# Tuning a minibinder against a Streptomyces acyl carrier protein

The target was an acyl carrier protein from Streptomyces. Its binding site was mostly helical, with hydrophobic side chains and small alanines and glycines lying among acidic residues.

Target sequence: MNDERTAPTGPTAEAEVLAQVLEMIGAVLGEPVEDFHDGEVGRETLLHEDLDMVSIDFADLGGRLATAYGERVNMAEYFAELDLSQLMYLTVGDLVDHVVSCLQGDAAGTAGHRT

The starting minibinder, 67 residues long: RPSYDLTVLSVEGDIVIFELNGKKYKLDGDVITNITPDEEDKPLTEEEKFKLIIIGYTIYDEVKIAN

Here is the predicted structure of the unmutated complex.
């Protein structure tokens, strides 16, 4: 069996996930994120307030994340846990942290044989 | 802390049916309704719809990815 690669962990993993999330957000919005805030989109950027994302855009992004990271990332369960305030003030960084957390759990399970 | 209970019941065409915390919902296009027996006449608030539509659309996309 060939694993393509072990998911990275730590600050490098966060940076790689951030870059991928930003690229997916650009795809969702139909334009590069650099067209917003003079290219200052980052971890603190609010998905709803700053990027004007609405329900379908959140779902589109969630689907793209699931495609990129596979079954380790379940965005429907993630969104189900959040209350409305958490969704309204969700940031790019919150998504990155969630994805990294999912991948670290999967990486730990792969390395340790079980939890 | 209590965990949520999300169960996908059906994804056929553009209709998603799912159960969240004991209540059943139907997403048909961009219309979300509570279809829980004995609760069909309880309207959803706009805030509830925002969240439930996100969940329904996300289920739809994730099911299509799994295929």
């Amino acid at each position: 069996m060939n694993d393509e690669r072990t998911a990275p962990t730590g600050p490098t993993a966060e940076a790689e996930v951030l870059a991928q999330v930003l690229e997916m957000i650009g795809a969702v919005l139909g334009e590069p994120v650099e067209d917003f805030h003079d290219g200052e989109v980052g971890r603190e950027t609010l998905l709803h307030e700053d990027l004007d994302m609405v329900s379908i855009d959140f779902a589109d992004l969630g689907g793209r994340l699931a495609t990129a990271y596979g079954e380790r990332v379940n965005m429907a369960e993630y969104f189900a846990e959040l209350d409305l305030s958490q969704l309204m003030y969700l940031t790019v960084g919150d998504l990155v942290d969630h994805v990294v957390s999912c991948l670290q759990g999967d990486a730990a399970g792969t390395a340790g044989h079980r939890t | 802390r209590p965990s949520y209970d999300l169960t996908v019941l059906s994804v056929e065409g553009d209709i998603v049916i799912f159960e969240l915390n004991g209540k059943k919902y139907k997403l048909d296009g961009d219309v979300i309704t509570n279809i829980t027996p004995d609760e069909e006449d309880k309207p959803l608030t706009e805030e509830e719809k925002f969240k439930l539509i996100i969940i329904g659309y996300t289920i739809y996309d994730e099911v299509k990815i799994a295929n």

The site took in the target's H48, much of M53 to T67, and much of N74 to M88. The binder laid a helix across it, supported by its own Y4 and L6. Every structure and effect on binding described here came from a prediction model, with no laboratory test behind it.

## Round 1: I53K and I54T

Both substitutions fell in the binder's helix, where I53 rested on the target's S55 and I54 met the target's S55, F58, F79 and L87. With the pair adopted, the target was predicted to be held more tightly, and this became the best design so far.

The new T54 hydrogen-bonded to the target's S55 and still met both phenylalanines, while K53 only grazed that serine. Threonine, with a hydroxyl and a methyl group, may suit this partly polar spot, though neither substitution was tested alone.

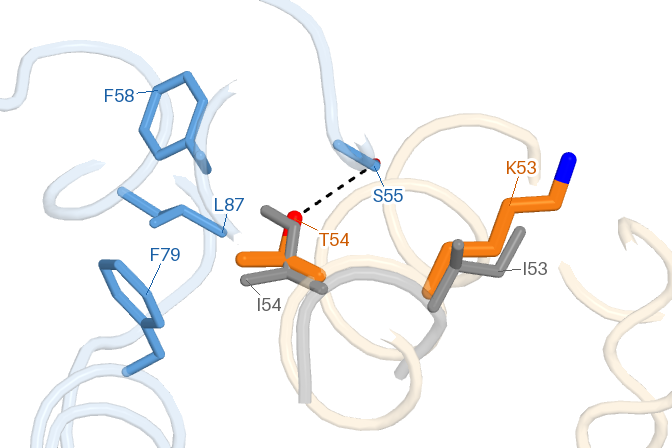
I54T and I53K beside the target's S55, F58, F79 and L87, with old side chains gray, new ones orange and target residues blue. In every panel, a dashed line is a polar contact in that particular model; the description keeps to bonds found in a majority of the models.

## Round 2: D5S

The binder's D5 sat in a loop, without lasting target contact. The D5S variant showed essentially unchanged predicted binding and was not kept. Serine made no steady contact either, which probably explains the indifference.

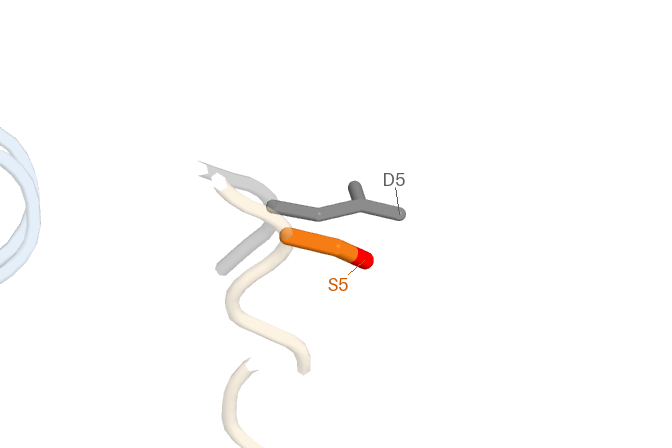
D5S, with no target residue near enough to draw.

## Round 3: L6I and L20W

In the binder's strands, L6 lay against the target's A76, E77 and A80, and L20 brushed that same A80. Judged against the best design so far, the pair greatly diminished predicted binding and was dropped.

The variant could not be placed reliably on the target. Isoleucine's earlier branching or tryptophan's bulk may have spoiled a close fit against the alanines.

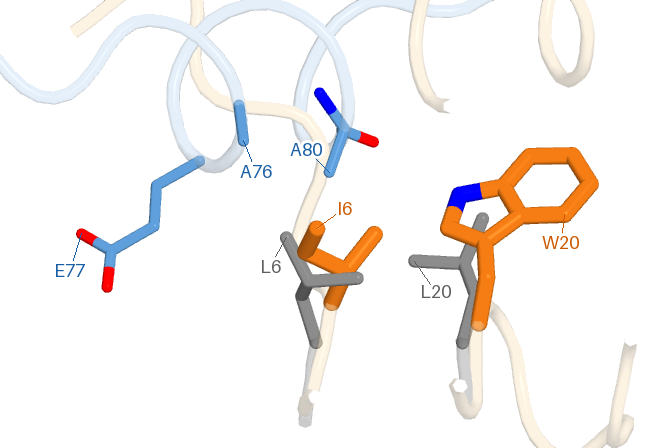
L6I and L20W overlaid on the earlier pose, with the target's A76, E77 and A80.

## Round 4: K51L and K53M

From the binder's helix, K51 hydrogen-bonded to the target backbone at A80 and L82 and leaned on A80, L84 and L87. The binder's K53 skimmed the target's S55. The computed call was far worse, so both lysines stayed.

No trustworthy binding arrangement emerged. Leucine's side chain cannot form hydrogen bonds, making K51L the likelier culprit, although K53M may have contributed.

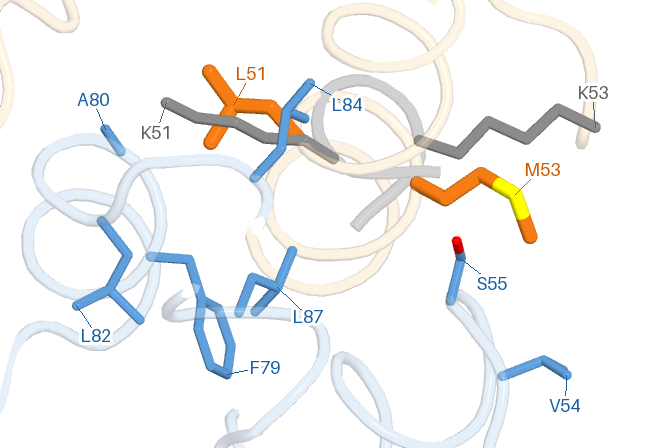
K51L and K53M overlaid on the earlier pose, with target residues including S55, A80, L82, L84 and L87.

## Round 5: Y57K

The binder's Y57, midway along the helix, covered the target's S55, I56 and A59. Under Y57K, modelled binding was far worse, and tyrosine was retained.

This substitution alone left the binder's placement uncertain. A flexible, charged lysine was probably a poor replacement for a neutral ring on this uncharged patch.

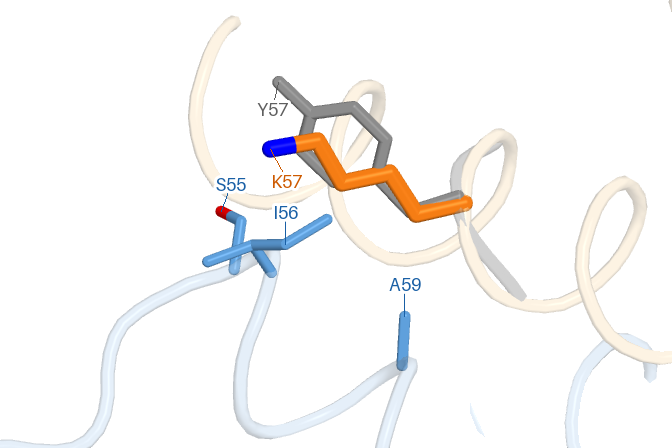
Y57K overlaid on the earlier pose, with the target's S55, I56 and A59.

## Round 6: Y57R and E62K

Here arginine replaced the same binder tyrosine. Farther along the helix, lysine replaced E62, which had hydrogen-bonded to the target backbone at M75 and A76. Where both were made, predicted affinity fell steeply, and the pair was discarded.

The modelled complex was too uncertain to interpret. Another positive charge at binder position 57 could account for that, leaving the effect of E62K unknown.

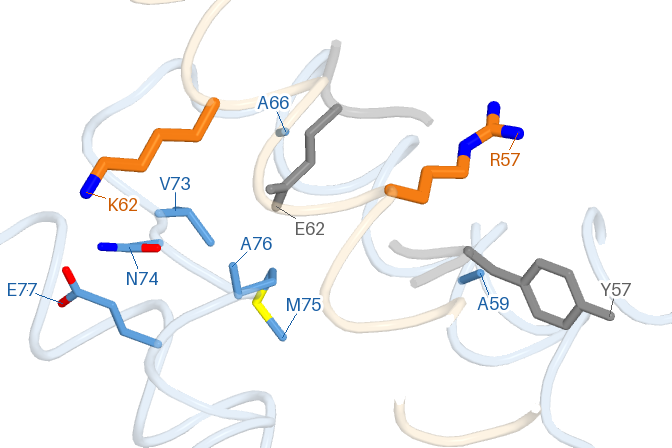
Y57R and E62K with target residues including A59, A66, M75 and A76.

## Round 7: D61K and E62L

The binder's helical D61 lightly touched the target's A59, D60 and G63, while its neighbor E62 bonded to the target backbone. With D61K and E62L adopted, the target was expected to be held far more tightly, and both were carried forward.

K61 settled against the target's A59 and D60. L62 gave up the hydrogen bonds and only skimmed the target around G62, A66 and M75. Removing two negative charges and adding a positive one plausibly suited this acidic target, though the credit cannot be divided.

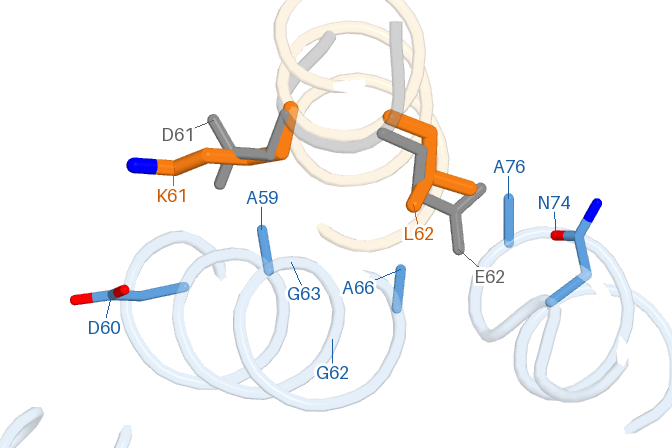
E62L and D61K with target residues including A59, D60, G62 and A66.

## Round 8: K51W and T54G

The binder's K51 still bonded to the target backbone, and its T54 met the target's S55, F58, F79 and L87. The K51W and T54G variant showed much poorer predicted binding and was set aside.

It found no convincing position on the target. Tryptophan may have crowded the lysine's niche, while glycine removes side-chain packing and tends to destabilize helices.

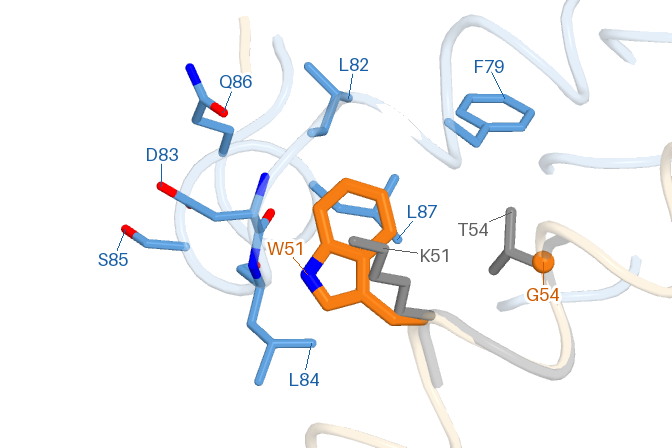
K51W and T54G overlaid on the earlier pose, with target residues including F79, L82, L84 and L87.

## Round 9: E40P and I65A

The binder's E40 lay in a loop with no steady target contact, while its I65, late in the helix, rested on the target's G63. Compared with the best design so far, the pair weakened predicted binding and was not kept.

Neither new residue held a contact. The binder's Y4 also lost the target's E77, and its Y57 lost the target's A59. Alanine was probably too short to reach across, though proline could also have altered the loop.

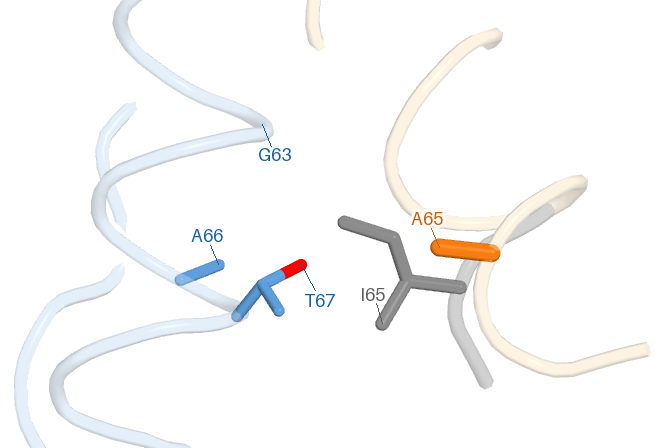
I65A with the target's G63, A66 and T67.

## Round 10: E48H and F50Y

Early in the binder's helix, E48 grazed the target's L84. The binder's F50 nestled among the target's H48, V54, F58, L87 and M88, with a backbone hydrogen bond to S55. The computed call was worse, and neither substitution stayed.

The new histidine made no lasting contact. Y50 hydrogen-bonded to the target's H48 but lost its packing against F58, suggesting that the added hydroxyl shifted the ring in a largely hydrophobic pocket. E48H may share the blame.

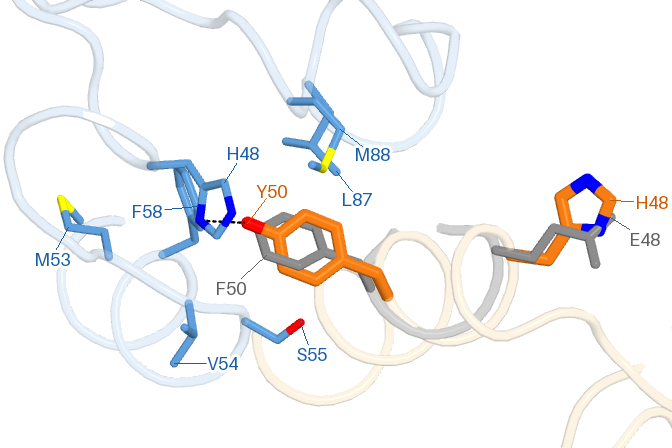
F50Y and E48H with target residues including H48, V54, F58, L87 and M88.

## Round 11: D5S

D5S returned, now on the binder carrying K61 and L62, whose loop aspartate still lacked a steady target contact. Under D5S, predicted binding was about the same, so aspartate remained.

The binder's L20 gained packing on the target's A80, but the serine itself again seemed uninvolved.

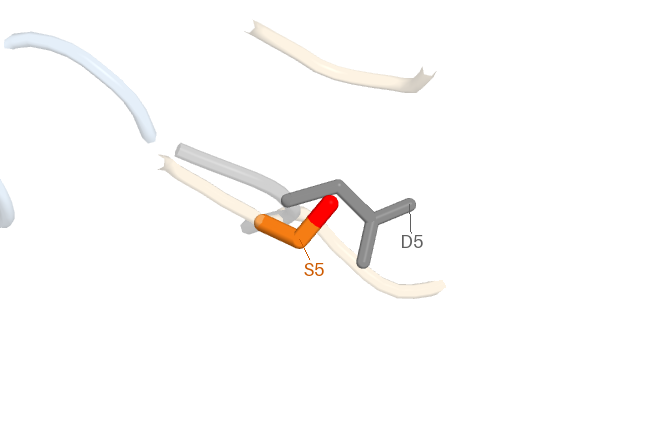
D5S, with no target residue within drawing range.

## Round 12: F50D and K61H

The binder's F50 filled its hydrophobic pocket, and its K61 lay against the target's A59 and D60. With these substitutions, modelled affinity dropped sharply, and both were rejected.

No dependable pose resulted. Burying a charged aspartate in place of an aromatic ring was probably costly, and histidine may also have weakened the attraction to the target's D60.

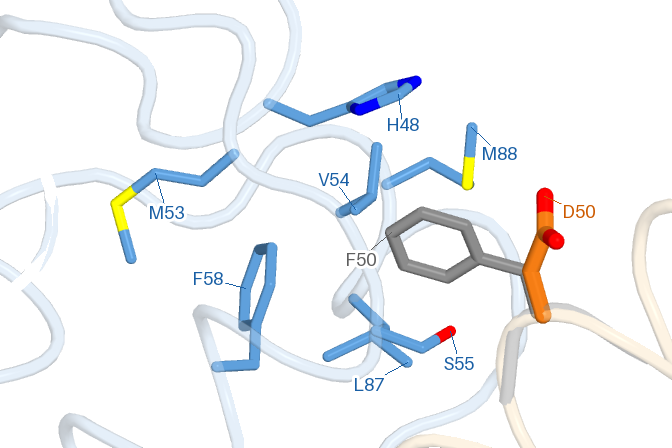
F50D overlaid on the earlier pose, with target residues including V54, F58, L87 and M88.

## Round 13: T58M and I65L

On the binder's helix, T58 fitted against the target's A59, M75, A76 and F79, and I65 met the target's G63. With both replaced, the target was predicted to be held far more weakly, so the originals stayed.

The binder's position could not be resolved with confidence. Methionine may have been too long for threonine's enclosed spot, though an effect of I65L cannot be excluded.

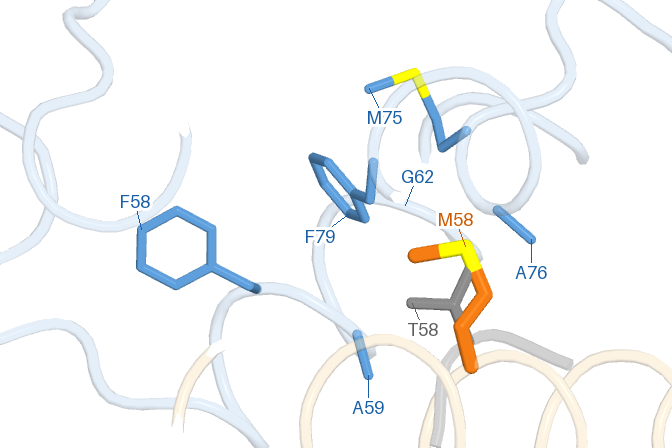
T58M with target residues including A59, M75, A76 and F79.

## Round 14: Y4V and Y57Q

The binder's loop residue Y4 touched the target's E77 and E81, and its Y57 covered the target's S55, I56 and A59. The double variant showed roughly unchanged computed binding and was not adopted.

V4 met the target's A80 and E81, while Q57 hydrogen-bonded to the target's S55 and the backbone of I56. The binder's F50 and T54 lost their bonds to that serine, so gains and losses may have cancelled. Position 57 evidently could do without a ring, at least alongside V4.

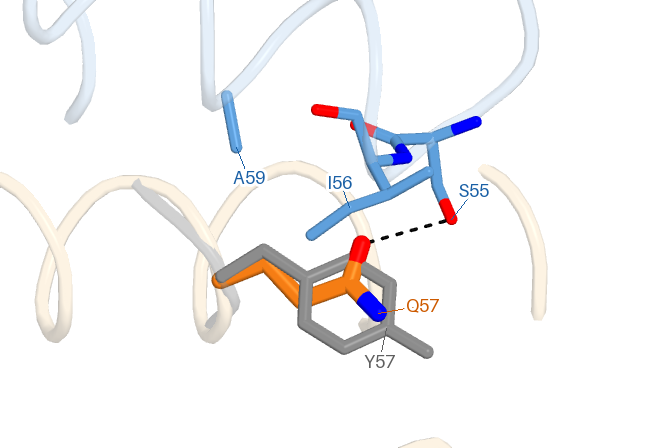
Y57Q with the target's S55, I56 and A59.

## Round 15: R1S

R1, in the binder's opening loop, had no lasting contact with the target. Judged against the best design so far, R1S improved predicted binding and was kept.

Serine made no steady contact either, and the binder's T54 stopped packing against the target's L87. The contacts did not explain the gain.

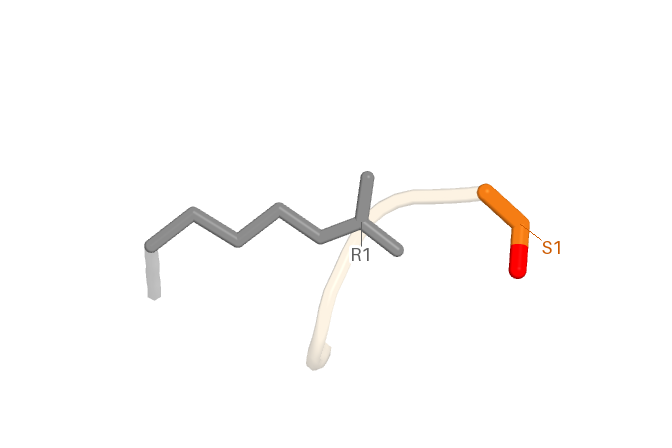
R1S with the old binder overlaid on the new pose and no target residue close enough to draw.

## Round 16: L20M and T54N

The binder's strand residue L20 brushed the target's A80, while its T54 bonded to the target's S55 and met F58 and F79. The computed call was far worse, and the pair was dropped.

M20 packed against the target's A80, and N54 kept threonine's neighbors but lost the hydrogen bond. That bond had also vanished in round 14 without a net penalty, so asparagine's polar amide beside two phenylalanines, or methionine's fit in the strand, may have mattered more.

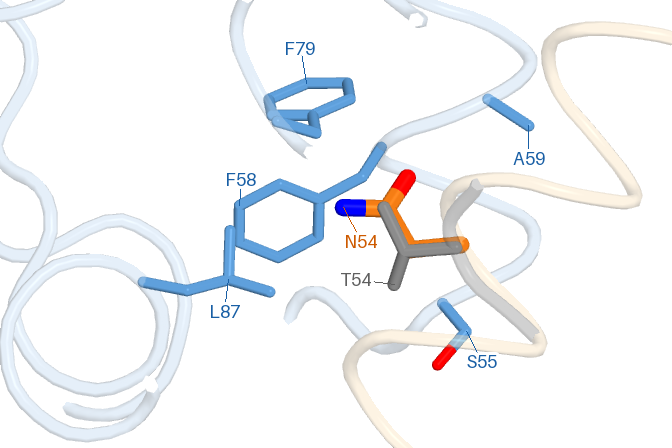
T54N with the target's S55, F58, A59, F79 and L87.

## What this target wants from a binder

The best design overall came from round 15 and carried R1S, I53K, I54T, D61K and E62L. Its predicted binding was far better than the starting design's, and its interface was modelled with confidence.

Final sequence: SPSYDLTVLSVEGDIVIFELNGKKYKLDGDVITNITPDEEDKPLTEEEKFKLKTIGYTIYKLVKIAN

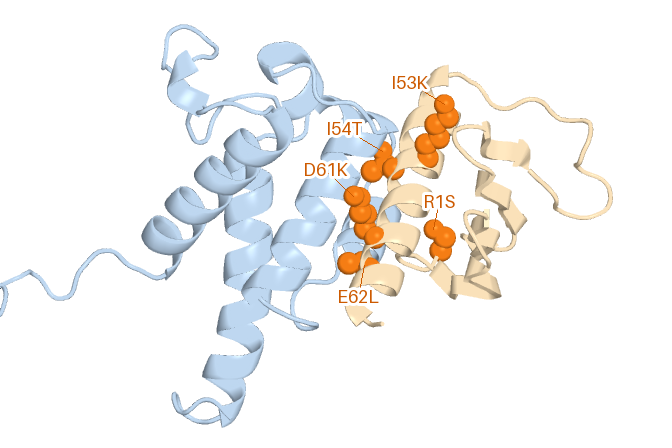
The final complex, with the target pale blue, the binder pale orange and side chains that differ from the start as orange spheres.

The predictions favored a binder helix with phenylalanine at 50 in the hydrophobic pocket and lysine at 51 reaching the target backbone. Compact threonines at binder positions 54 and 58, together with I55, surrounded the target's F79. Binder position 57 suited a neutral residue, either tyrosine or, alongside V4, glutamine. Farther along, lysine at 61 with leucine at 62 was preferred to two acids, and isoleucine at 65 reached the target's G63. Outside the helix, the binder's Y4 and L6 covered the area around the target's A80.

The predictions argued most directly against lysine at binder position 57. Less certainly, since the evidence came from paired substitutions, they disfavored arginine there, added polarity at 50, loss of the lysine at 51, glycine or asparagine at 54, a long side chain at 58 and a short one at 65.